# Mutating a minibinder against a pentapeptide repeat protein

The target is a pentapeptide repeat-containing protein from Chloroflexota, or possibly one domain of it: MADQQILEFIRQQLFERWNEFRQEHSEEAIDLSQADLSETNLGKMNLIRADLRGTNLRSADLWEATLTGAYLMEANLSNANLVQANLSYADLSRADLRDAVLRGANLVGALLKDANLKGADLCGANLKDAIVTSAQLSQAQPLDECL

The starting design is a 94-residue minibinder: SRRLPKELREKLLKMFYKFLEEVRGDEDEKRRNFVKFIDKMLEPFDKFKRRHPQFSSEISKLIEKGYKIQKRVKIGEISFDEAAEEVEEIINQL

A model of the two together, with the target as the first chain:
């Protein structure tokens, strides 16, 4: 279940204080699982290895957020802004990424098994070593039309 | 190439062998617990990297090695025993 103190930082848009807290408490688990963070501004937040399983992030703004090694299994990221977000080694298995904007996102080593990429914008995204099928990628916006 | 402080290696070995002593269950349970253990083992590296920028490159490489082993366990590419051996080798080379 989501940690209410973390949710309060988000609600008050105290992102710099959150990132300072994370620097001093990087050894503590971050539990945002099953939370409703739809349409929330989470830009530039440090969410390294955060538990976001089943979290509703529909239309959330995660530009430049750091989600390295985060657990996003079954999260709803439909229509989310993930421009230049760092999702390296994140577990996005079964996540809903329909129409998500992933321009320039770092997806190195990310697990995308059974993720729904229909309509997703992957222009400039780095998919090196990501676990994703050609069938999934064909559902995204055509890469040959990037610009 | 720089060697990291001996105290970090000793802490990691202690954590690792304590984990091995405590791990129970079948292969699937061991793998799930291994994934959680890697998260726990990587936590001090994030803090150490910020406090010791002269080691930033070496720590980043170790963090990446940790994520790679964790990924390979998650996807079934290596067994628990194989992953444990790789972690031990990495720690002993510090």
């Amino acid at each position: 279940m989501a940690d209410q103190q973390i949710l309060e930082f988000i609600r008050q848009q105290l992102f710099e204080r959150w990132n300072e807290f994370r620097q001093e408490h990087s050894e503590e688990a971050i539990d945002l699982s099953q939370a409703d963070l739809s349409e929330t501004n989470l830009g530039k937040m440090n969410l390294i290895r955060a538990d976001l399983r089943g979290t509703n992030l529909r239309s959330a703004d995660l530009w430049e957020a750091t989600l390295t090694g985060a657990y996003l299994m079954e999260a709803n990221l439909s229509n989310a802004n993930l421009v230049q977000a760092n999702l390296s080694y994140a577990d996005l298995s079964r996540a809903d990424l329909r129409d998500a904007v992933l321009r320039g996102a770092n997806l190195v080593g990310a697990l995308l098994k059974d993720a729904n990429l229909k309509g997703a914008d992957l222009c400039g995204a780095n998919l090196k070593d990501a676990i994703v099928t050609s069938a999934q990628l064909s559902q995204a916006q055509p890469l040959d039309e990037c610009l | 190439s720089r060697r990291l402080p001996k105290e970090l290696r000793e802490k990691l070995l202690k954590m690792f062998y304590k984990f091995l002593e405590e791990v129970r269950g079948d292969e699937d349970e061991k793998r799930r617990n291994f994934v959680k253990f890697i998260d726990k083992m990587l936590e001090p590296f994030d803090k150490f990297k910020r406090r010791h920028p002269q080691f930033s490159s070496e720590i980043s490489k170790l963090i990446e090695k940790g994520y790679k082993i964790q990924k390979r366990v998650k996807i079934g590419e290596i067994s628990f025993d194989e992953a444990a051996e790789e972690v031990e080798e990495i720690i002993n080379q510090l």

The site lies mostly on target loops. Binder helix 2 faces a polar patch that includes the target's Gln23, Ser26, Glu27 and Arg49. Binder helix 3 crosses a more hydrophobic surface formed by the target's Tyr89, Gly109, Leu111 and Ile131.

All structures and outcomes here come from computation, not from experiment. Each mutant is made from, and compared with, the best design so far, called the incumbent.

## 1. Tyrosine in place of Arg50

Binder Arg50, on helix 2, rests against target Gln23 and hydrogen-bonds to its backbone and to target Ser26. The mutant is predicted to be a worse binder than the incumbent. It has no reliable pose, so the tyrosine's contacts are unknown. In this sequence, the arginine's hydrogen bonds may help hold the helix in place.

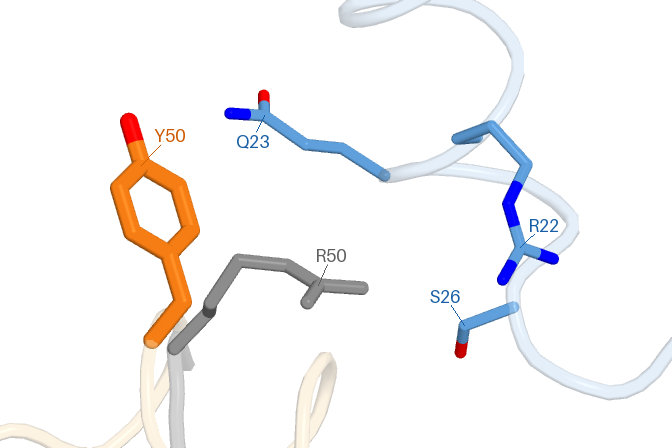
Tyrosine (orange) in place of Arg50 (gray), overlaid on the incumbent's pose, with target Arg22, Gln23 and Ser26 (blue). In every panel, a dashed line is a polar contact in that particular model; the text goes by what most predictions agree on, which may be fewer bonds.

## 2. Arginine in place of Lys74

Binder Lys74, on helix 3, lies against target Leu111. The predicted outcome is a far looser binder than the incumbent, with no dependable placement on the target. The positive charge is conserved, so the difficulty may be the shape of arginine's broad guanidinium group.

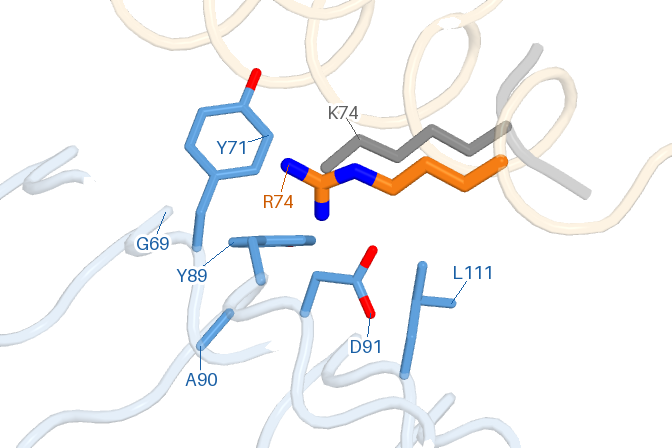
Arginine in place of Lys74, near target Tyr71, Tyr89, Asp91 and Leu111.

## 3. Glutamate in place of Asp39

Binder Asp39, on helix 2, contacts target Arg49 and Tyr71 and hydrogen-bonds to the latter. Introducing glutamate sharply lowers the predicted affinity and leaves the pose uncertain. An extra methylene may carry the carboxylate past the spot where it can accept the tyrosine's hydrogen bond.

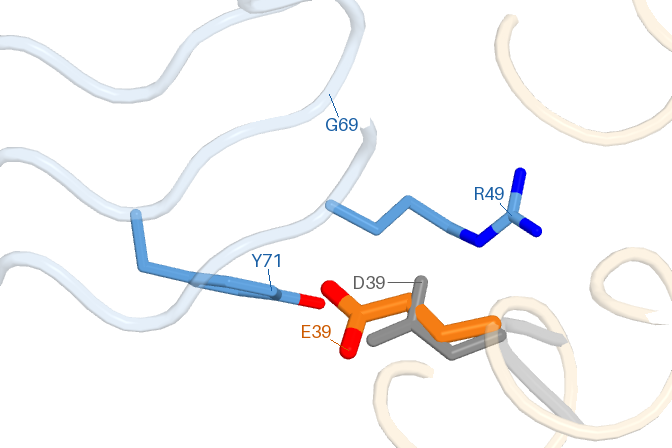
Glutamate in place of Asp39, overlaid on the incumbent's pose beside target Arg49, Gly69 and Tyr71.

## 4. Glutamate in place of Gln70

Binder Gln70, on helix 3, only grazes target Tyr71. This mutant is modelled as a much worse binder than the incumbent, and no clear pose emerges. The shape hardly changes, which suggests that the new charge is unwelcome, but so faint a contact does not explain so large a loss.

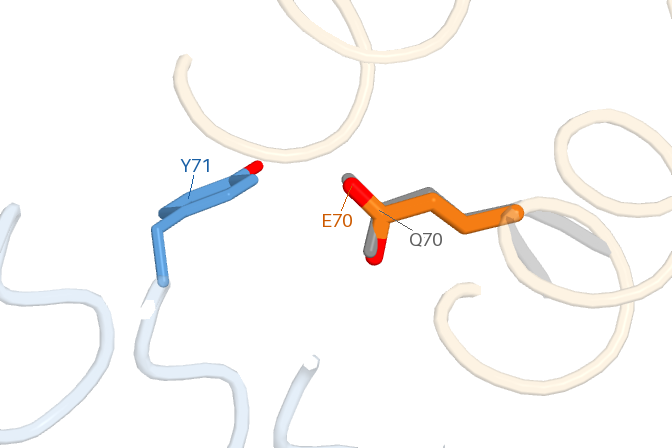
Glutamate in place of Gln70, overlaid on the incumbent's pose beside target Tyr71.

## 5. Isoleucine in place of Leu42

Binder Leu42, on helix 2, makes marginal contact with target Arg49. Binding is likely looser than the incumbent's, according to the prediction, and the arrangement of the complex is uncertain. Isoleucine branches closer to the backbone and may fit this part of the helix less well.

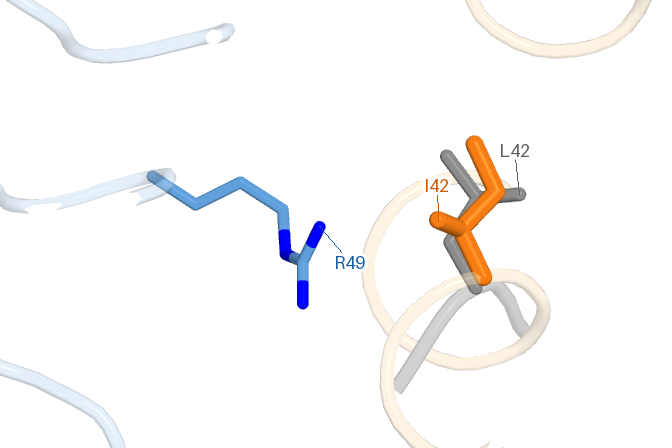
Isoleucine in place of Leu42, with target Arg49.

## 6. Phenylalanine in place of Gln70

Binder Gln70 offers a neutral amide at the fringe of target Tyr71. Introducing phenylalanine greatly lowers the computed affinity, and there is no trustworthy pose to inspect. Since both an acid and an aromatic ring fare badly, the position may prefer a neutral polar group. The starting design remains the incumbent.

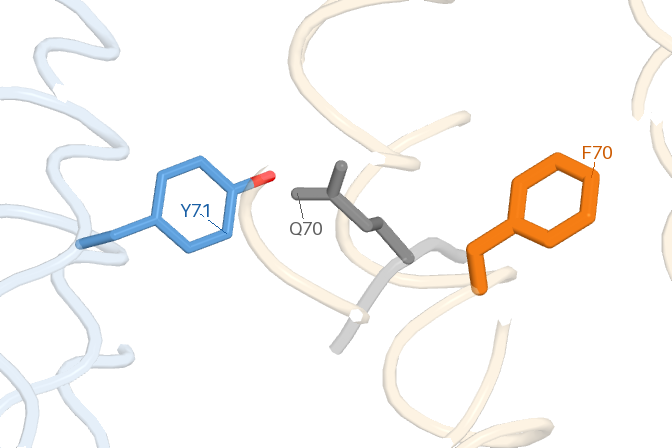
Phenylalanine in place of Gln70, overlaid on the incumbent's pose beside target Tyr71.

## 7. Glycine in place of Glu43

Binder Glu43, on helix 2, sits against target Glu27. The mutant is predicted to be a better binder and becomes the incumbent.

The Gly43 backbone hydrogen-bonds to target Ser26. Elsewhere, binder Arg51 gains a salt bridge with target Glu24, and binder Ile75 reaches target Leu111. Glycine usually costs helix stability, but here it probably relieves repulsion between acids and lets the helix approach the loop.

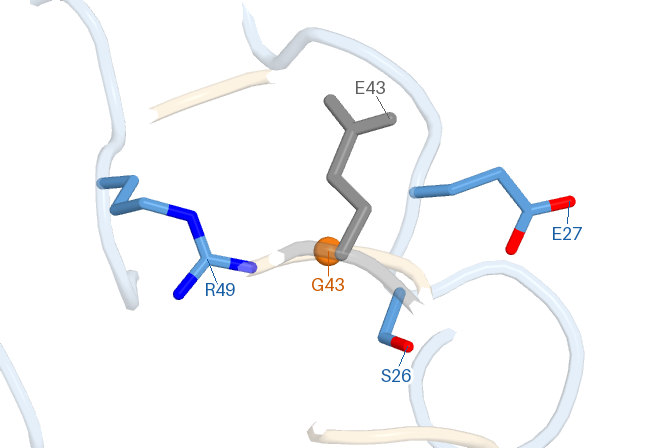
Glycine in place of Glu43, with target Ser26, Glu27 and Arg49.

## 8. Methionine in place of Leu42

In the new incumbent, binder Leu42 still only brushes target Arg49. The computed result is a looser binder, so leucine stays. Methionine does pack against target Arg49, but binder Tyr67 loses its own packing there, and the salt bridge from binder Arg51 to target Glu24 disappears. The longer side chain may win its contact by displacing more useful ones.

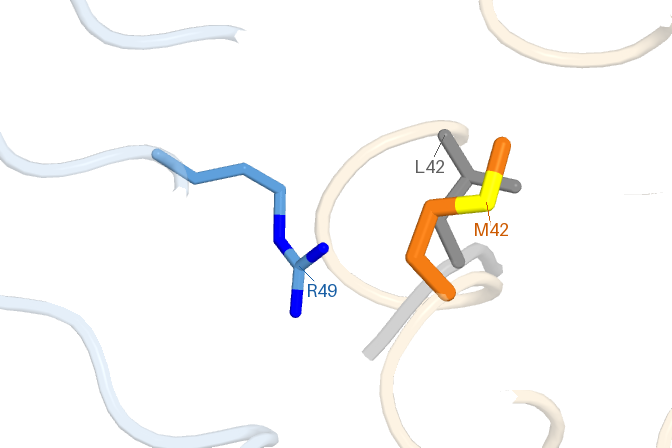
Methionine in place of Leu42, with target Arg49.

## 9. Tyrosine in place of Gly43

Binder Gly43 meets target Ser26 through a backbone hydrogen bond. Introducing tyrosine lowers the expected affinity steeply, and the binder cannot be placed with confidence. A large ring probably blocks the close approach that glycine allows, consistent with glycine also outperforming glutamate.

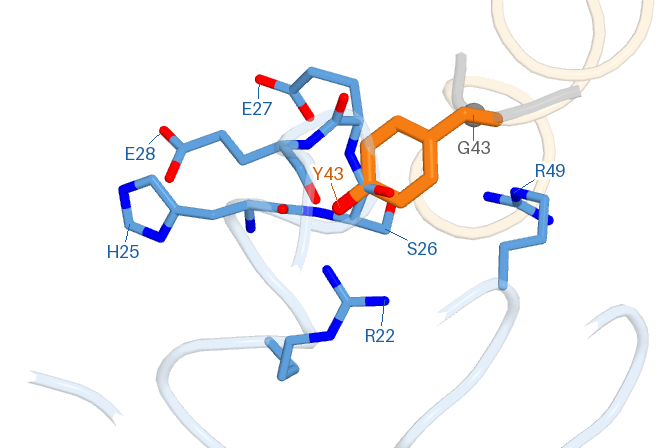
Tyrosine in place of Gly43, overlaid on the incumbent's pose near target His25, Ser26, Glu27 and Arg49.

## 10. Tyrosine in place of Arg50, alongside Gly43

In the incumbent, binder Arg50 contacts target Gln23 and hydrogen-bonds to its backbone. The mutant is modelled as a better binder, and Tyr50 is carried forward with Gly43. The ring lies against target Gln23 and Glu24, presumably covering their aliphatic portions.

The same mutation is unfavorable in mutant 1, where the only other difference is Glu43. With Gly43 bonding to target Ser26, the arginine no longer does so and may have become dispensable. A mutation's value can thus depend on its neighbors.

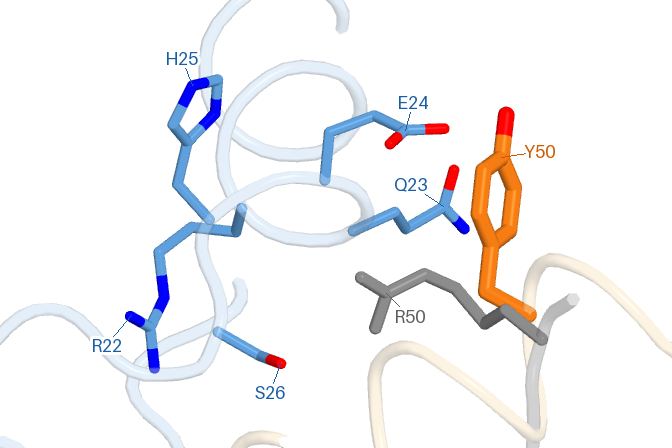
Tyrosine in place of Arg50, with target Gln23, Glu24 and Ser26.

## 11. Tryptophan in place of Lys74

Binder Lys74 still lays its flexible chain on target Leu111. The prediction is for far looser binding than the incumbent's, with no well-defined pose. Although leucine is a plausible partner for a hydrophobic group, the rigid indole may, like arginine, be too bulky here.

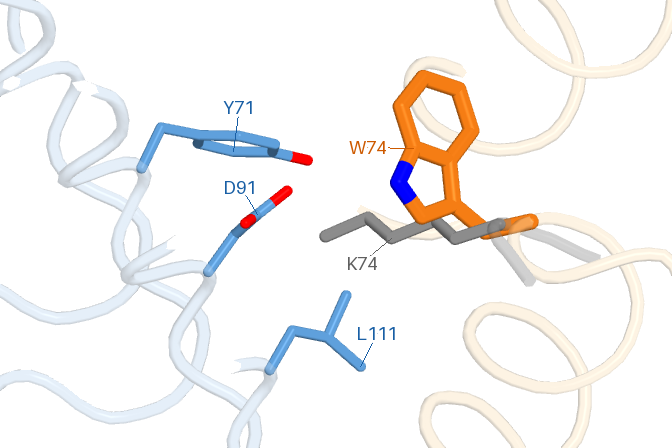
Tryptophan in place of Lys74, overlaid on the incumbent's pose near target Tyr71, Asp91 and Leu111.

## 12. Histidine in place of Pro44

Binder Pro44, on helix 2, scarcely reaches target Glu27. Introducing histidine greatly raises the predicted affinity, and His44 joins Gly43 and Tyr50 in the incumbent.

Histidine packs against target Glu27, and binder Leu42 settles onto target Arg49, while binder Tyr67 leaves target Gly69. Proline lacks the amide hydrogen used in helical hydrogen bonding, so the gain may reflect a more regular helix as well as a polar ring suited to an acidic neighbor.

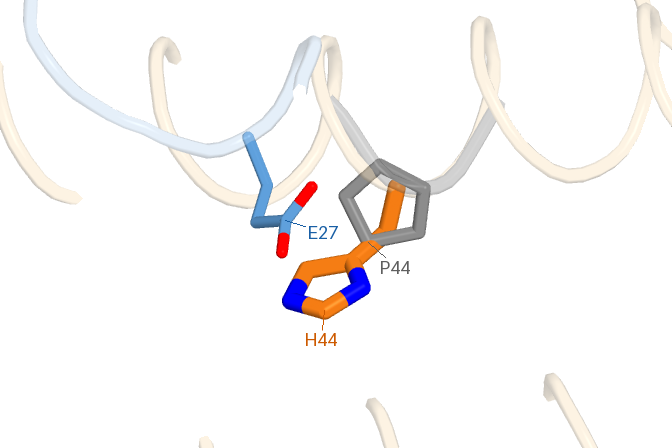
Histidine in place of Pro44, with target Glu27.

## 13. Valine in place of Lys74

Binder Lys74 retains its contact with target Leu111 in this incumbent. The valine mutant is predicted to be a worse binder. Valine still touches Leu111, binder Tyr67 regains target Gly69, and binder Gln70 hydrogen-bonds to target Tyr71. However, binder Lys71 comes away from target Tyr89, suggesting that the short, branched residue shifts helix 3 unfavorably.

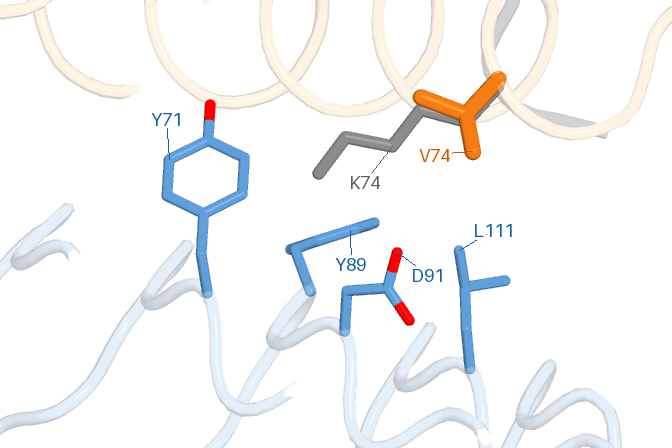
Valine in place of Lys74, with target Tyr71, Tyr89, Asp91 and Leu111.

## 14. Isoleucine in place of Glu64

Binder Glu64, on helix 3, now both packs against target Tyr89 and hydrogen-bonds to it. The modelled outcome is a much looser binder than the incumbent. Isoleucine hardly reaches the tyrosine and cannot bond to its hydroxyl, which is the likely cost. Renewed contact between binder Tyr67 and target Gly69 does not compensate.

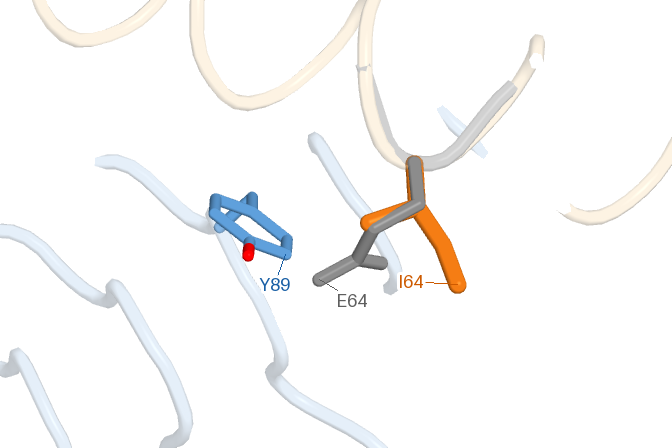
Isoleucine in place of Glu64, with target Tyr89.

## 15. Histidine in place of Lys74

The residue replaced is again binder Lys74, the neighbor of target Leu111. Introducing histidine lowers the computed affinity. It trades the Leu111 contact for a hydrogen bond to target Asp91. As with valine, binder Tyr67 regains target Gly69 while binder Lys71 loses target Tyr89. Taken together, the mutations at position 74 suggest that a long, slender side chain seats the helix best.

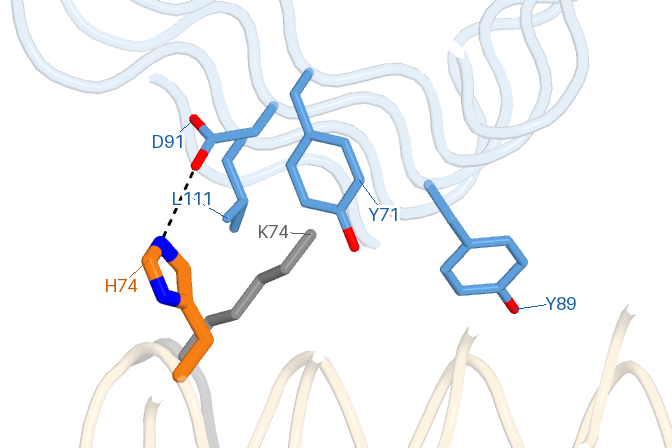
Histidine in place of Lys74, with target Tyr71, Tyr89, Asp91 and Leu111.

## 16. Leucine in place of Lys47

Binder Lys47, on helix 2, leans on target Glu24, bonds through its backbone to target Ser26, and forms a salt bridge with target Glu27. The mutant is expected to be a far worse binder than the incumbent. Leucine preserves the packing and the backbone hydrogen bond, so the missing salt bridge is the probable cause.

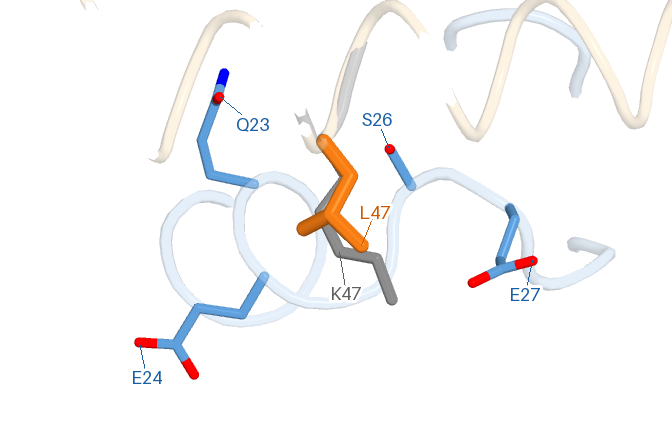
Leucine in place of Lys47, with target Gln23, Glu24, Ser26 and Glu27.

## 17. Tyrosine in place of Lys71

Binder Lys71, on helix 3, stretches across target Tyr89, Gly109, Leu111 and Ile131 and hydrogen-bonds to the backbone of target Asp129. The predicted result is looser binding, so lysine stays. Tyrosine reproduces these contacts, but binder Ile75 loses target Leu111. The wider ring may hold that neighbor off the surface.

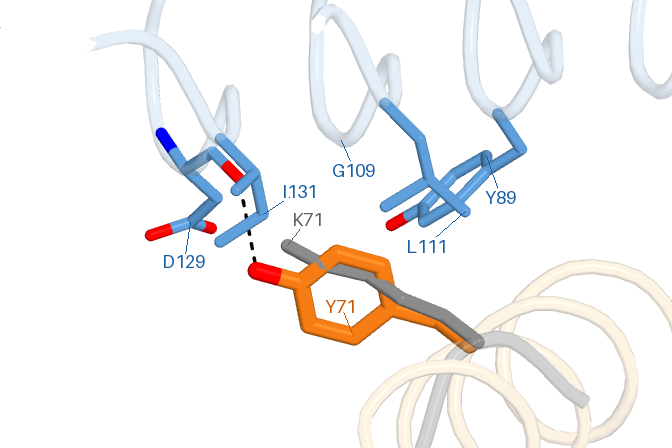
Tyrosine in place of binder Lys71, with target Tyr89, Gly109, Leu111, Asp129 and Ile131.

## The final design and what the target favors

The best design is mutant 12, which combines Gly43, His44 and Tyr50 and is predicted to bind far better than the starting design.

Its sequence is: SRRLPKELREKLLKMFYKFLEEVRGDEDEKRRNFVKFIDKMLGHFDKFKYRHPQFSSEISKLIEKGYKIQKRVKIGEISFDEAAEEVEEIINQL

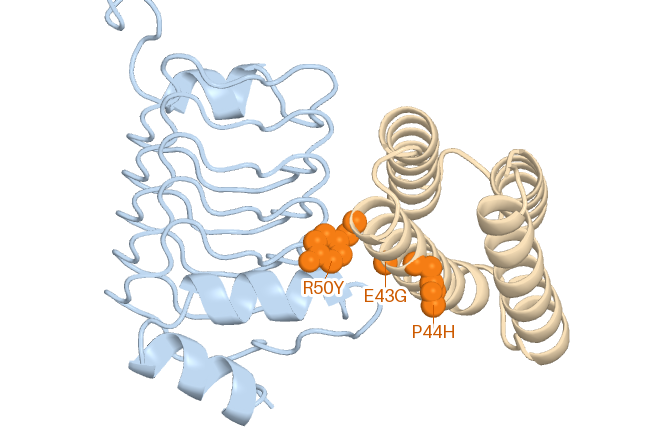
The whole final complex, with the target pale blue, the binder pale orange and the side chains that differ from the start as orange spheres.

Opposite the acidic stretch from target Glu24 to Glu27, the predictions favor a close-fitting helix 2 with positive charge. That means glycine at binder position 43, histidine over proline at 44, and salt bridges from Lys47 and Arg51. Tyrosine is preferred at 50 once Gly43 is present. Around target Arg49 and Tyr71, the modelled interface rests on the binder's short acids Asp39 and Asp46, with packing from Val35 and Leu42.

On helix 3, the predictions favor a hydrogen-bonding partner for target Tyr89 at binder position 64, a neutral amide at 70, and slender lysines at 71 and 74 that lie across the hydrophobic surface. Binder Tyr67, Lys68 and Ile75 also contribute contacts, although, like Val35, Asp46 and Arg51, they are not tested by mutation.

The predictions disfavor bulk at binder positions 43, 70, 71 and 74, an acid at 43 or 70, a longer acid at 39, and isoleucine or methionine at 42. They also disfavor shortening Lys74 or exchanging the polar contacts of Lys47 and Glu64 for hydrocarbon. A new contact is best judged together with what its neighbors lose.